Client: The target is a bacterial BrnT family toxin, with this sequence: MHTIHNVAYVFSDAYSLTLFDEEHSDDEDRWILLGKSLNEVILVVVHTFRDKDGIEIVRIISARNATKKEQKIYNERCPL

The starting binder is: ESYAEVFELILRLAMDFGKAVVTIAPKPGSLGTYTVTIFARSKDPGSHEALVIFMPVPEEDLEEIRRVARRLLQ

In silico complex, binder last:
């Protein structure tokens, strides 16, 4: 179980990867975010996103720990 | 509408969605602007959904934002 701060911190991660989820984006845009939590755990977060007049509204649908393969993808973006 | 009035509306909507918390942090790369973050975890049993709202607020409006948050979240 992830704390509120831990999950929300992922959205501050400058090295996160975001993918558009075309399969589930019929009525609202869905995104898959691969990013690092406050506890240094890499998470996969499925979420929606809206921006209205500079206010960003994110609905988190699910969050889970990244698999080892996903962690490798994240770590390959690390600066030298 | 003032920043505090917009904030109150959004916070009330978030509180209807779930258990809400509010944080305030400086906005990176923007002098005198803060990010006010509202995070709400769904009240629905068995739901893993959450709502996160990021609202940019100038420094001069933060005290009123704090007053609204304290009033609504007590």
């Amino acid at each position: 179980m992830h704390t509120i701060h831990n999950v929300a911190y992922v959205f501050s991660d400058a090295y996160s990867l975001t993918l558009f989820d075309e399969e589930h984006s019929d009525d609202e845009d869905r995104w898959i975010l691969l990013g690092k939590s406050l506890n240094e755990v890499i998470l996969v977060v499925v979420h929606t996103f809206r921006d209205k007049d500079g206010i960003e509204i994110v609905r988190i649908i699910s969050a889970r720990n990244a698999t080892k393969k996903e962690q490798k993808i994240y770590n390959e973006r690390c600066p030298l | 509408e003032s920043y505090a009035e917009v904030f109150e509306l959004i916070l009330r909507l978030a509180m209807d969605f779930g258990k809400a918390v509010v944080t305030i942090a400086p906005k990176p790369g923007s002098l005198g602007t803060y990010t006010v973050t509202i995070f709400a975890r769904s009240k629905d049993p068995g739901s893993h959904e959450a709502l996160v709202i990021f609202m940019p607020v100038p420094e001069e409006d933060l005290e009123e934002i704090r007053r609204v948050a304290r009033r609504l979240l007590q």

Consultant: All structures and binding changes here are computed predictions, not measurements.

Client: What is the predicted binding consequence of F39Y in the binder?

Consultant: Improvement. On the binder's second strand, F39 rests against target helix residues I4 and A8. Tyrosine keeps both and also reaches target H5, plausibly because its hydroxyl extends the ring. Binder A50 and V52 gain contact with target I4, while V52 loses target I60. This variant becomes the parent sequence, the base for the next step.

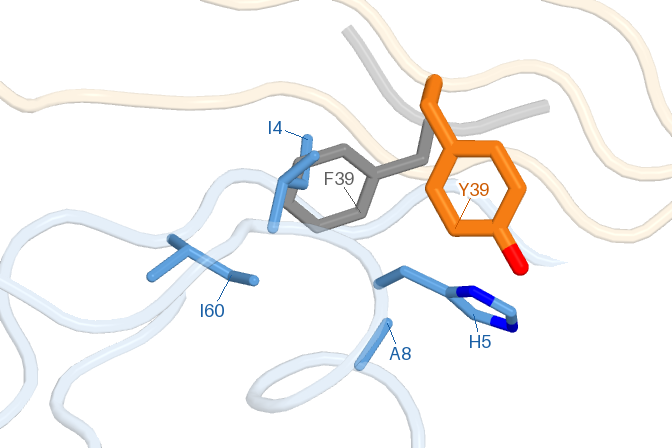
F39Y beside target I4, H5, A8 and I60, with the old side chain gray, the new one orange and target residues blue. Only one of the repeated predictions is pictured each time, with dashes for its possible hydrogen bonds; the description keeps to bonds found in a majority of the models.

Client: How does E49W compare with the parent sequence?

Consultant: It probably underperforms by a wide margin. E49, in a binder loop, forms a salt bridge with target R59 and touches target I61. Tryptophan cannot supply that charge pairing, but the variant has no reliable modelled placement, so its contacts are unknown. E49 stays.

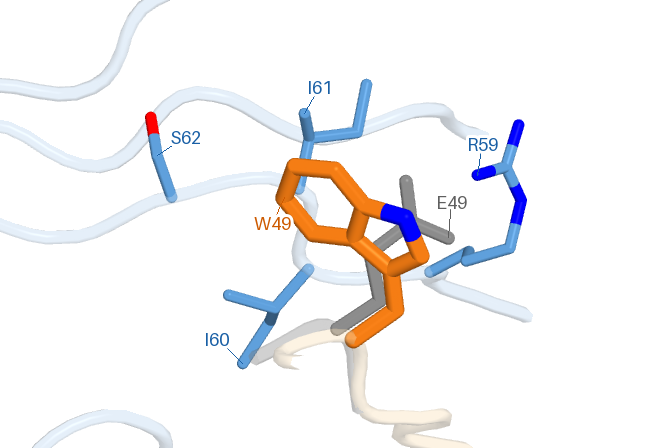
E49W with target R59, I60, I61 and S62.

Client: Is predicted binding lower or higher after P56H?

Consultant: Much lower. P56, on the binder's third strand, sits against G54 in a target loop. The histidine variant cannot be positioned with confidence. A compact, rigid proline may suit this close approach better than a larger polar ring, and it is retained.

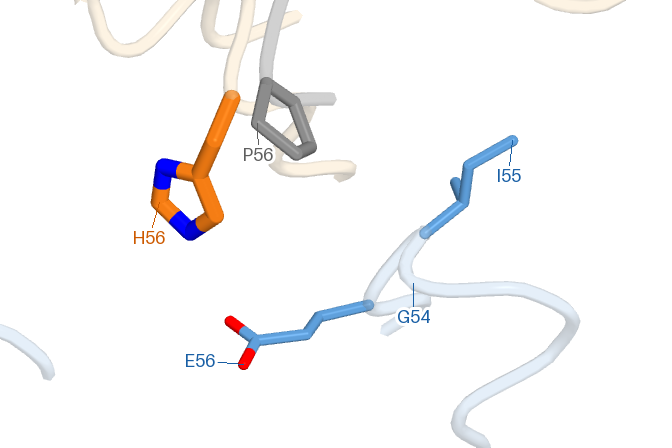
P56H near target G54, I55 and E56.

Client: Is V21E likely to strengthen binding?

Consultant: Yes, that is the prediction. V21, on the binder's first strand, has no consistent contact with the target, whereas the longer, polar glutamate forms a hydrogen bond to target H5. Either that bond or the added polarity could be responsible. V21E joins F39Y in the parent sequence.

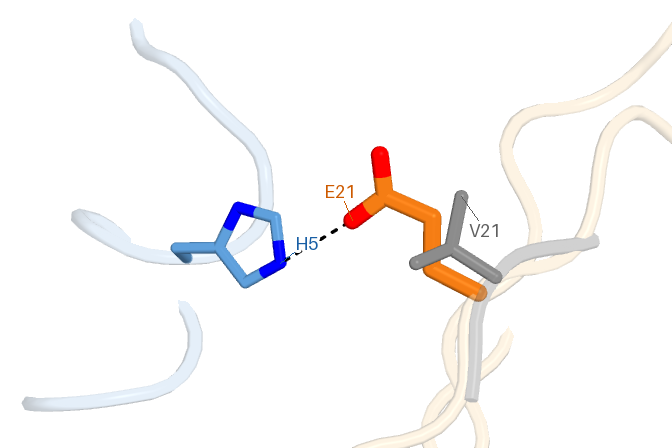
V21E beside target H5.

Client: With E21 in place, does E49W make this a better binder?

Consultant: No, a far worse one in the model. Tryptophan lies against target R59 and I61, but the salt bridge to R59 is gone. Added contacts from binder V52 to target I60 and binder F54 to target V58 do not compensate. R59 seems to want a polar partner, and E49 remains.

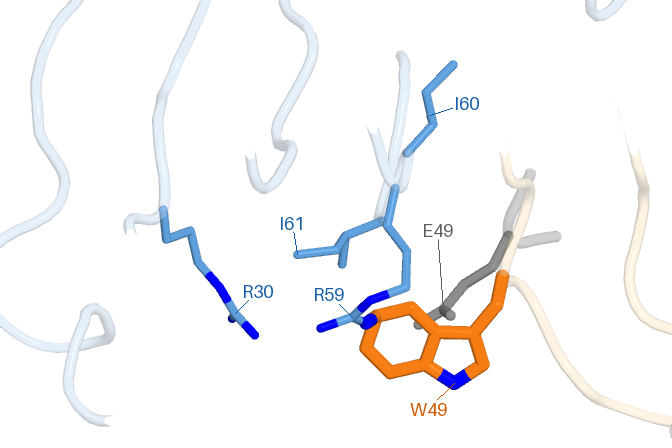
E49W among target R30, R59, I60 and I61.

Client: Where does I53H land relative to the parent sequence?

Consultant: Far below it in predicted binding. I53, on the binder's third strand, meets target I57, pairing two hydrophobic side chains. No dependable bound arrangement emerges for histidine, whose polar ring presumably suits that partner poorly. The change is dropped.

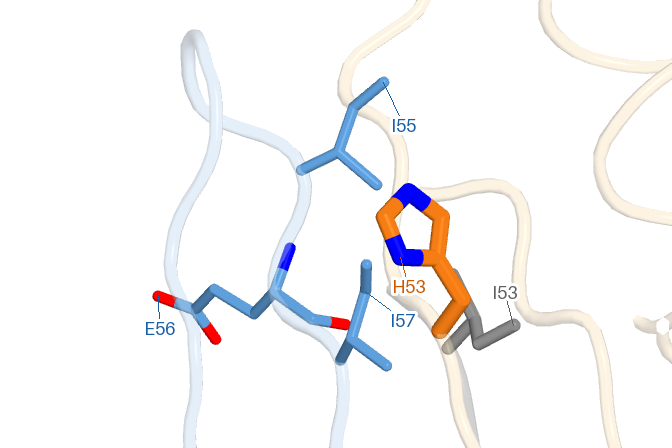
I53H laid onto the parent sequence's pose, near target I55, E56 and I57.

Client: Give me a verdict on the predicted effect of I53V on binding.

Consultant: Decline. Valine still touches target I57 and keeps the branched shape that strands favor. The contact partner is unchanged, so I can only infer that one carbon fewer fills the space less well. Isoleucine stays.

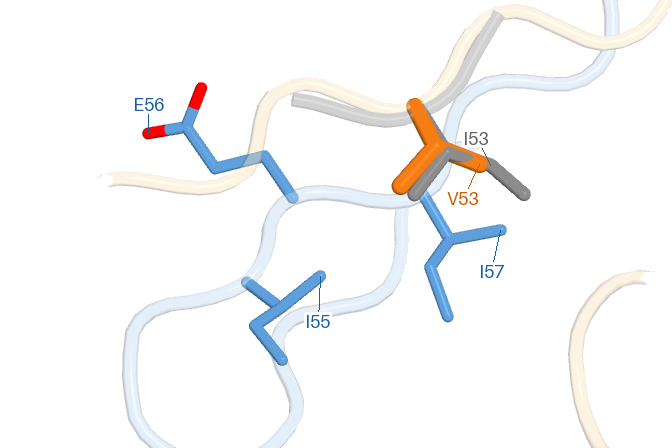
I53V alongside target I55, E56 and I57.

Client: Evaluate L51A against the parent sequence.

Consultant: It probably falls far short. L51, on the binder's third strand, leans on target R59, whose long side chain offers a nonpolar stretch as well as a charge. Alanine may be too short to cover it, though the variant's placement is too uncertain to tell. L51 is kept.

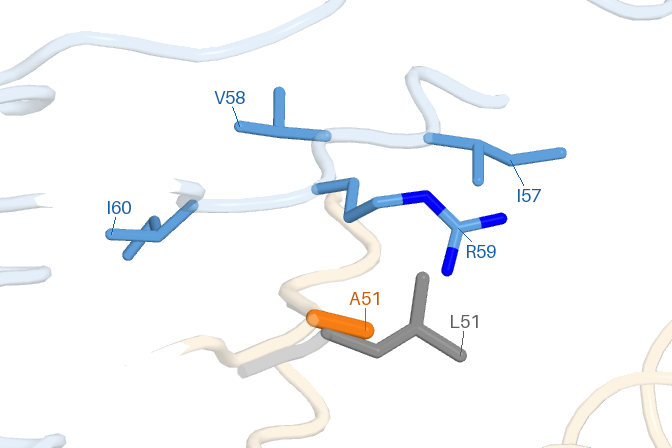
L51A facing target I57, V58, R59 and I60.

Client: Does modelled binding go down or up with I53L?

Consultant: Sharply down. Leucine keeps target I57 and adds target I55, but binder I10 loses its contact with that same I55, and binder P56 loses target G54. Moving the side chain's branch point apparently disturbs the neighbors, so hydrophobicity alone is not enough here. The parent sequence stands.

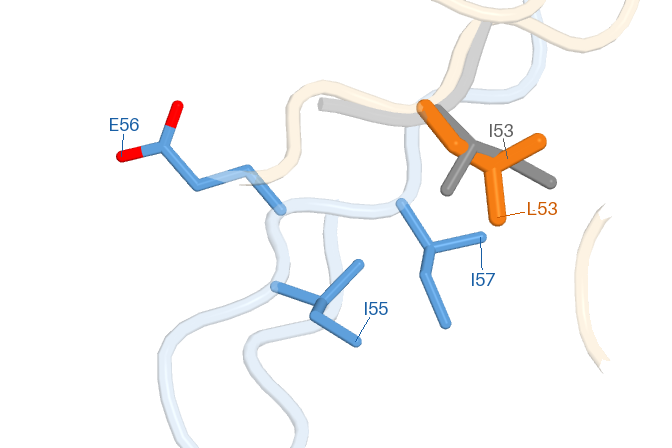
I53L next to target I55, E56 and I57.

Client: Would you expect L51S to strengthen binding?

Consultant: No, it is predicted to weaken it greatly. Leucine's contact with target R59 gives way to a complex that cannot be modelled reliably. Serine is polar and alanine is not, yet both fare badly, which points to lost side-chain bulk. Leucine stays.

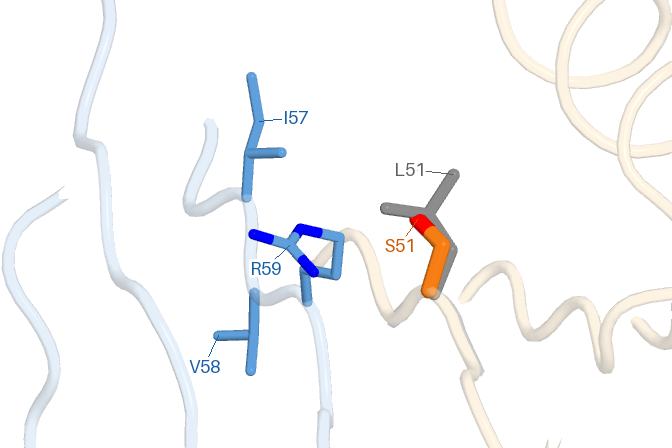
L51S opposite target I57, V58 and R59.

Client: Does L13E make this a better binder?

Consultant: Yes, in the predictions it does. Position 13 is on the binder's first helix, and neither leucine nor glutamate makes a lasting target contact, so the contacts do not explain the gain. A longer-range charge effect is one possibility. L13E enters the parent sequence alongside V21E/F39Y.

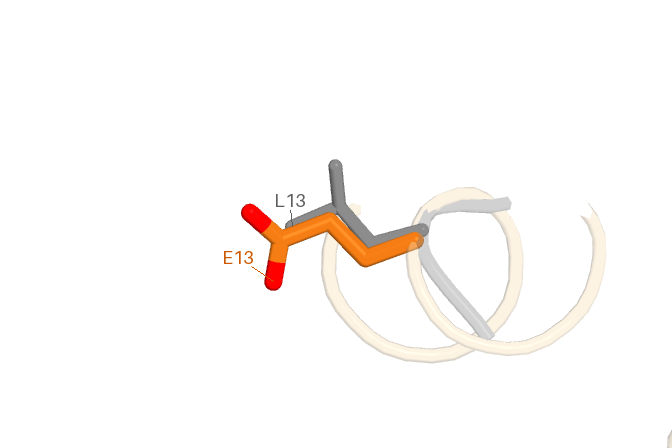
L13E, with no target residue close enough to be drawn.

Client: Where does E21T fall relative to the new parent sequence?

Consultant: On par, as modelled. Threonine gives up the hydrogen bond to target H5 and makes no stable contact in its place. That bond therefore looks dispensable, and the earlier gain may owe more to replacing valine with something polar. E21 is carried forward.

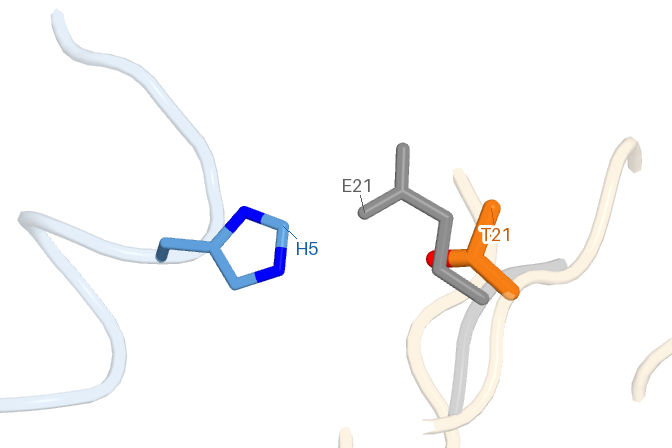
E21T near target H5.

Client: Sum up the computed binding effect of F17Q.

Consultant: Decline. F17, on the binder's first helix, only grazes target R59, and glutamine makes no persistent contact. Binder E49 loses target I61 and binder L51 loses target R59, although binder F54 gains target V58. The ring may help hold its neighbors in place, and it stays.

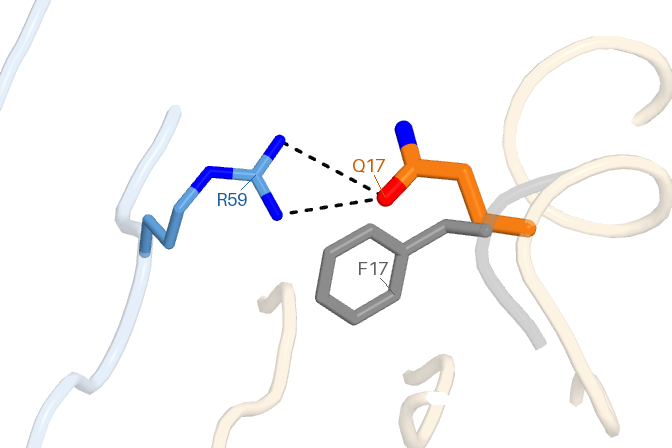
F17Q beside target R59.

Client: How does L51W perform against the parent sequence?

Consultant: It probably underperforms. Tryptophan spreads beyond target R59 to I57 and V58. Meanwhile binder E49 trades packing against target I61 for packing against R59, and binder F54 loses target F11. The big ring seems to reach further at the expense of the surrounding fit, so L51 remains.

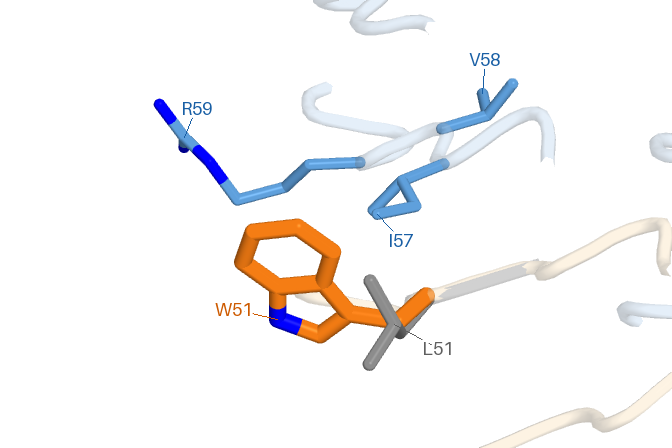
L51W with target I57, V58 and R59.

Client: Is predicted binding lower or higher after E49Q?

Consultant: Neither; essentially the same. Glutamine replaces the salt bridge to target R59 with a hydrogen bond and still touches target I61. Set beside tryptophan, this suggests that a polar partner of glutamate's size matters more than the charge itself. The parent sequence keeps E49.

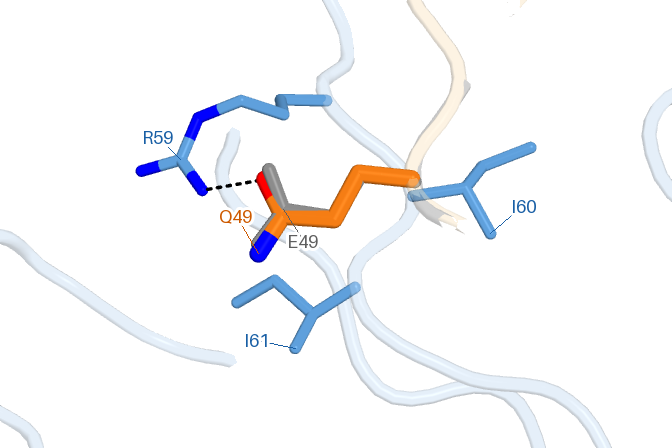
E49Q near target R59, I60 and I61.

Client: Is V52I likely to tighten binding?

Consultant: No, it is predicted to be neutral. On the binder's third strand, either residue touches target I4 and A8 and makes a backbone hydrogen bond with target V58. Isoleucine also reaches target I60, as does binder A50 in this variant, without evident benefit. V52 stays.

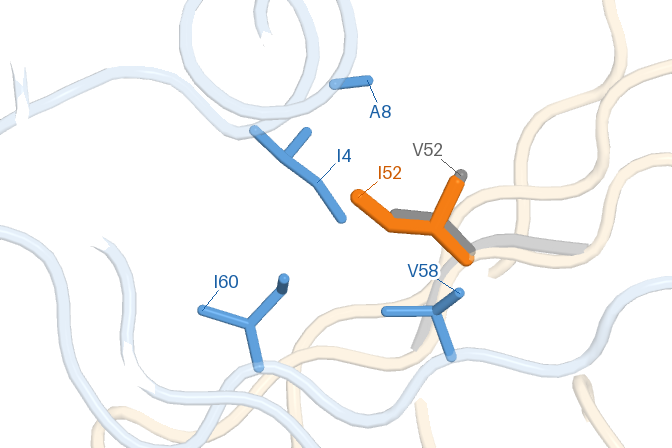
V52I among target I4, A8, V58 and I60.

Client: Does F17D give a better binder?

Consultant: No, a worse one by prediction. Aspartate loses phenylalanine's light touch on target R59 and, despite its opposite charge, forms no steady pairing with it. Other contacts hold, so the cost may lie in the missing hydrophobic bulk or aspartate's poor fit to a helix. F17 is retained.

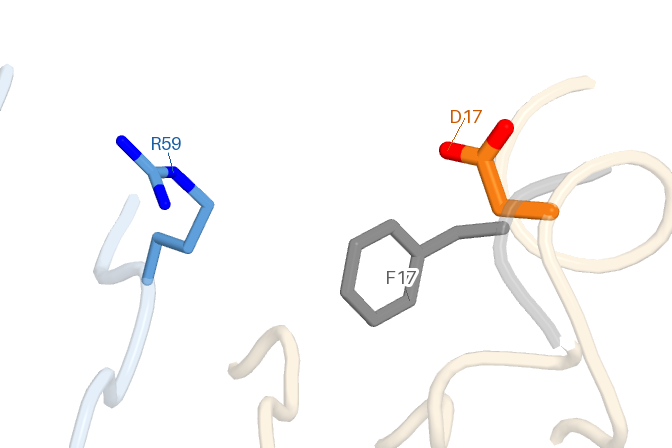
F17D next to target R59.

Client: Where does F17A land relative to the parent sequence?

Consultant: Below it in the predictions. Alanine has no regular contact with the target, and binder E49 loses target I61 while binder F54 gains target V58. Since alanine suits helices well, loss of the ring is the likeliest common cause across the steps at this position. F17 stays.

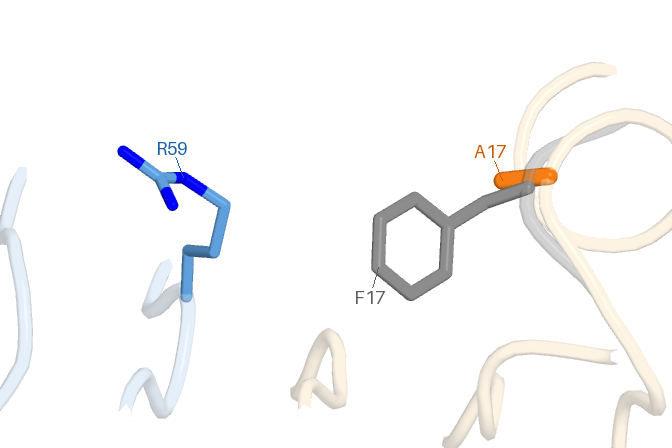
F17A with target R59.

Client: Which design ranks best overall?

Consultant: The L13E/V21E/F39Y variant, which is predicted to bind far better than the start and has a confidently modelled interface. Its sequence is: ESYAEVFELILREAMDFGKAEVTIAPKPGSLGTYTVTIYARSKDPGSHEALVIFMPVPEEDLEEIRRVARRLLQ

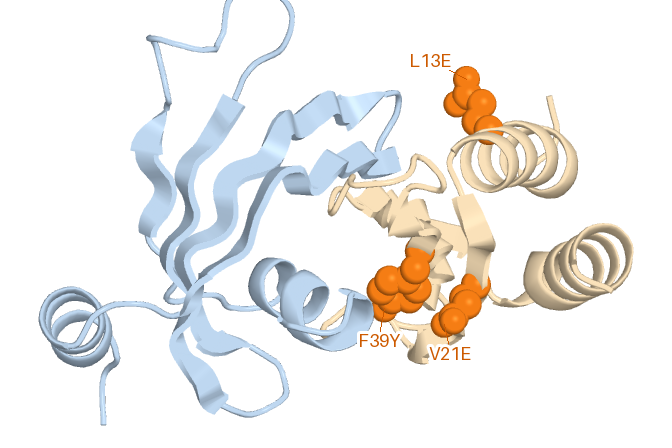
The whole complex, with the target pale blue, the binder pale orange and the L13E/V21E/F39Y side chains as orange spheres.

Client: What does this target want from a binder?

Consultant: The predictions favor a strand paired with the target's own, with backbone hydrogen bonds from binder A50, V52 and F54 to target I60, V58 and E56, respectively. Along it, shape matters. They prefer isoleucine at binder position 53 against target I57, leucine at 51 against target R59, and proline at 56 against target G54. Binder I10 and M55 cover target I55, though no step tests them.

Against the target helix, they favor tyrosine at binder position 39 and accept valine or isoleucine at 52, while binder F54 meets target F11. Near target R59, they prefer glutamate or glutamine at binder position 49 and phenylalanine at 17. At the binder's periphery, glutamate at 13 and a polar glutamate or threonine at 21 do well.

They disfavor tryptophan at binder positions 49 or 51, small residues at 51, histidine at 53 or 56, and removing the ring at 17. Even valine or leucine at 53 lowers predicted binding, and touching more target residues is no guarantee of a better fit.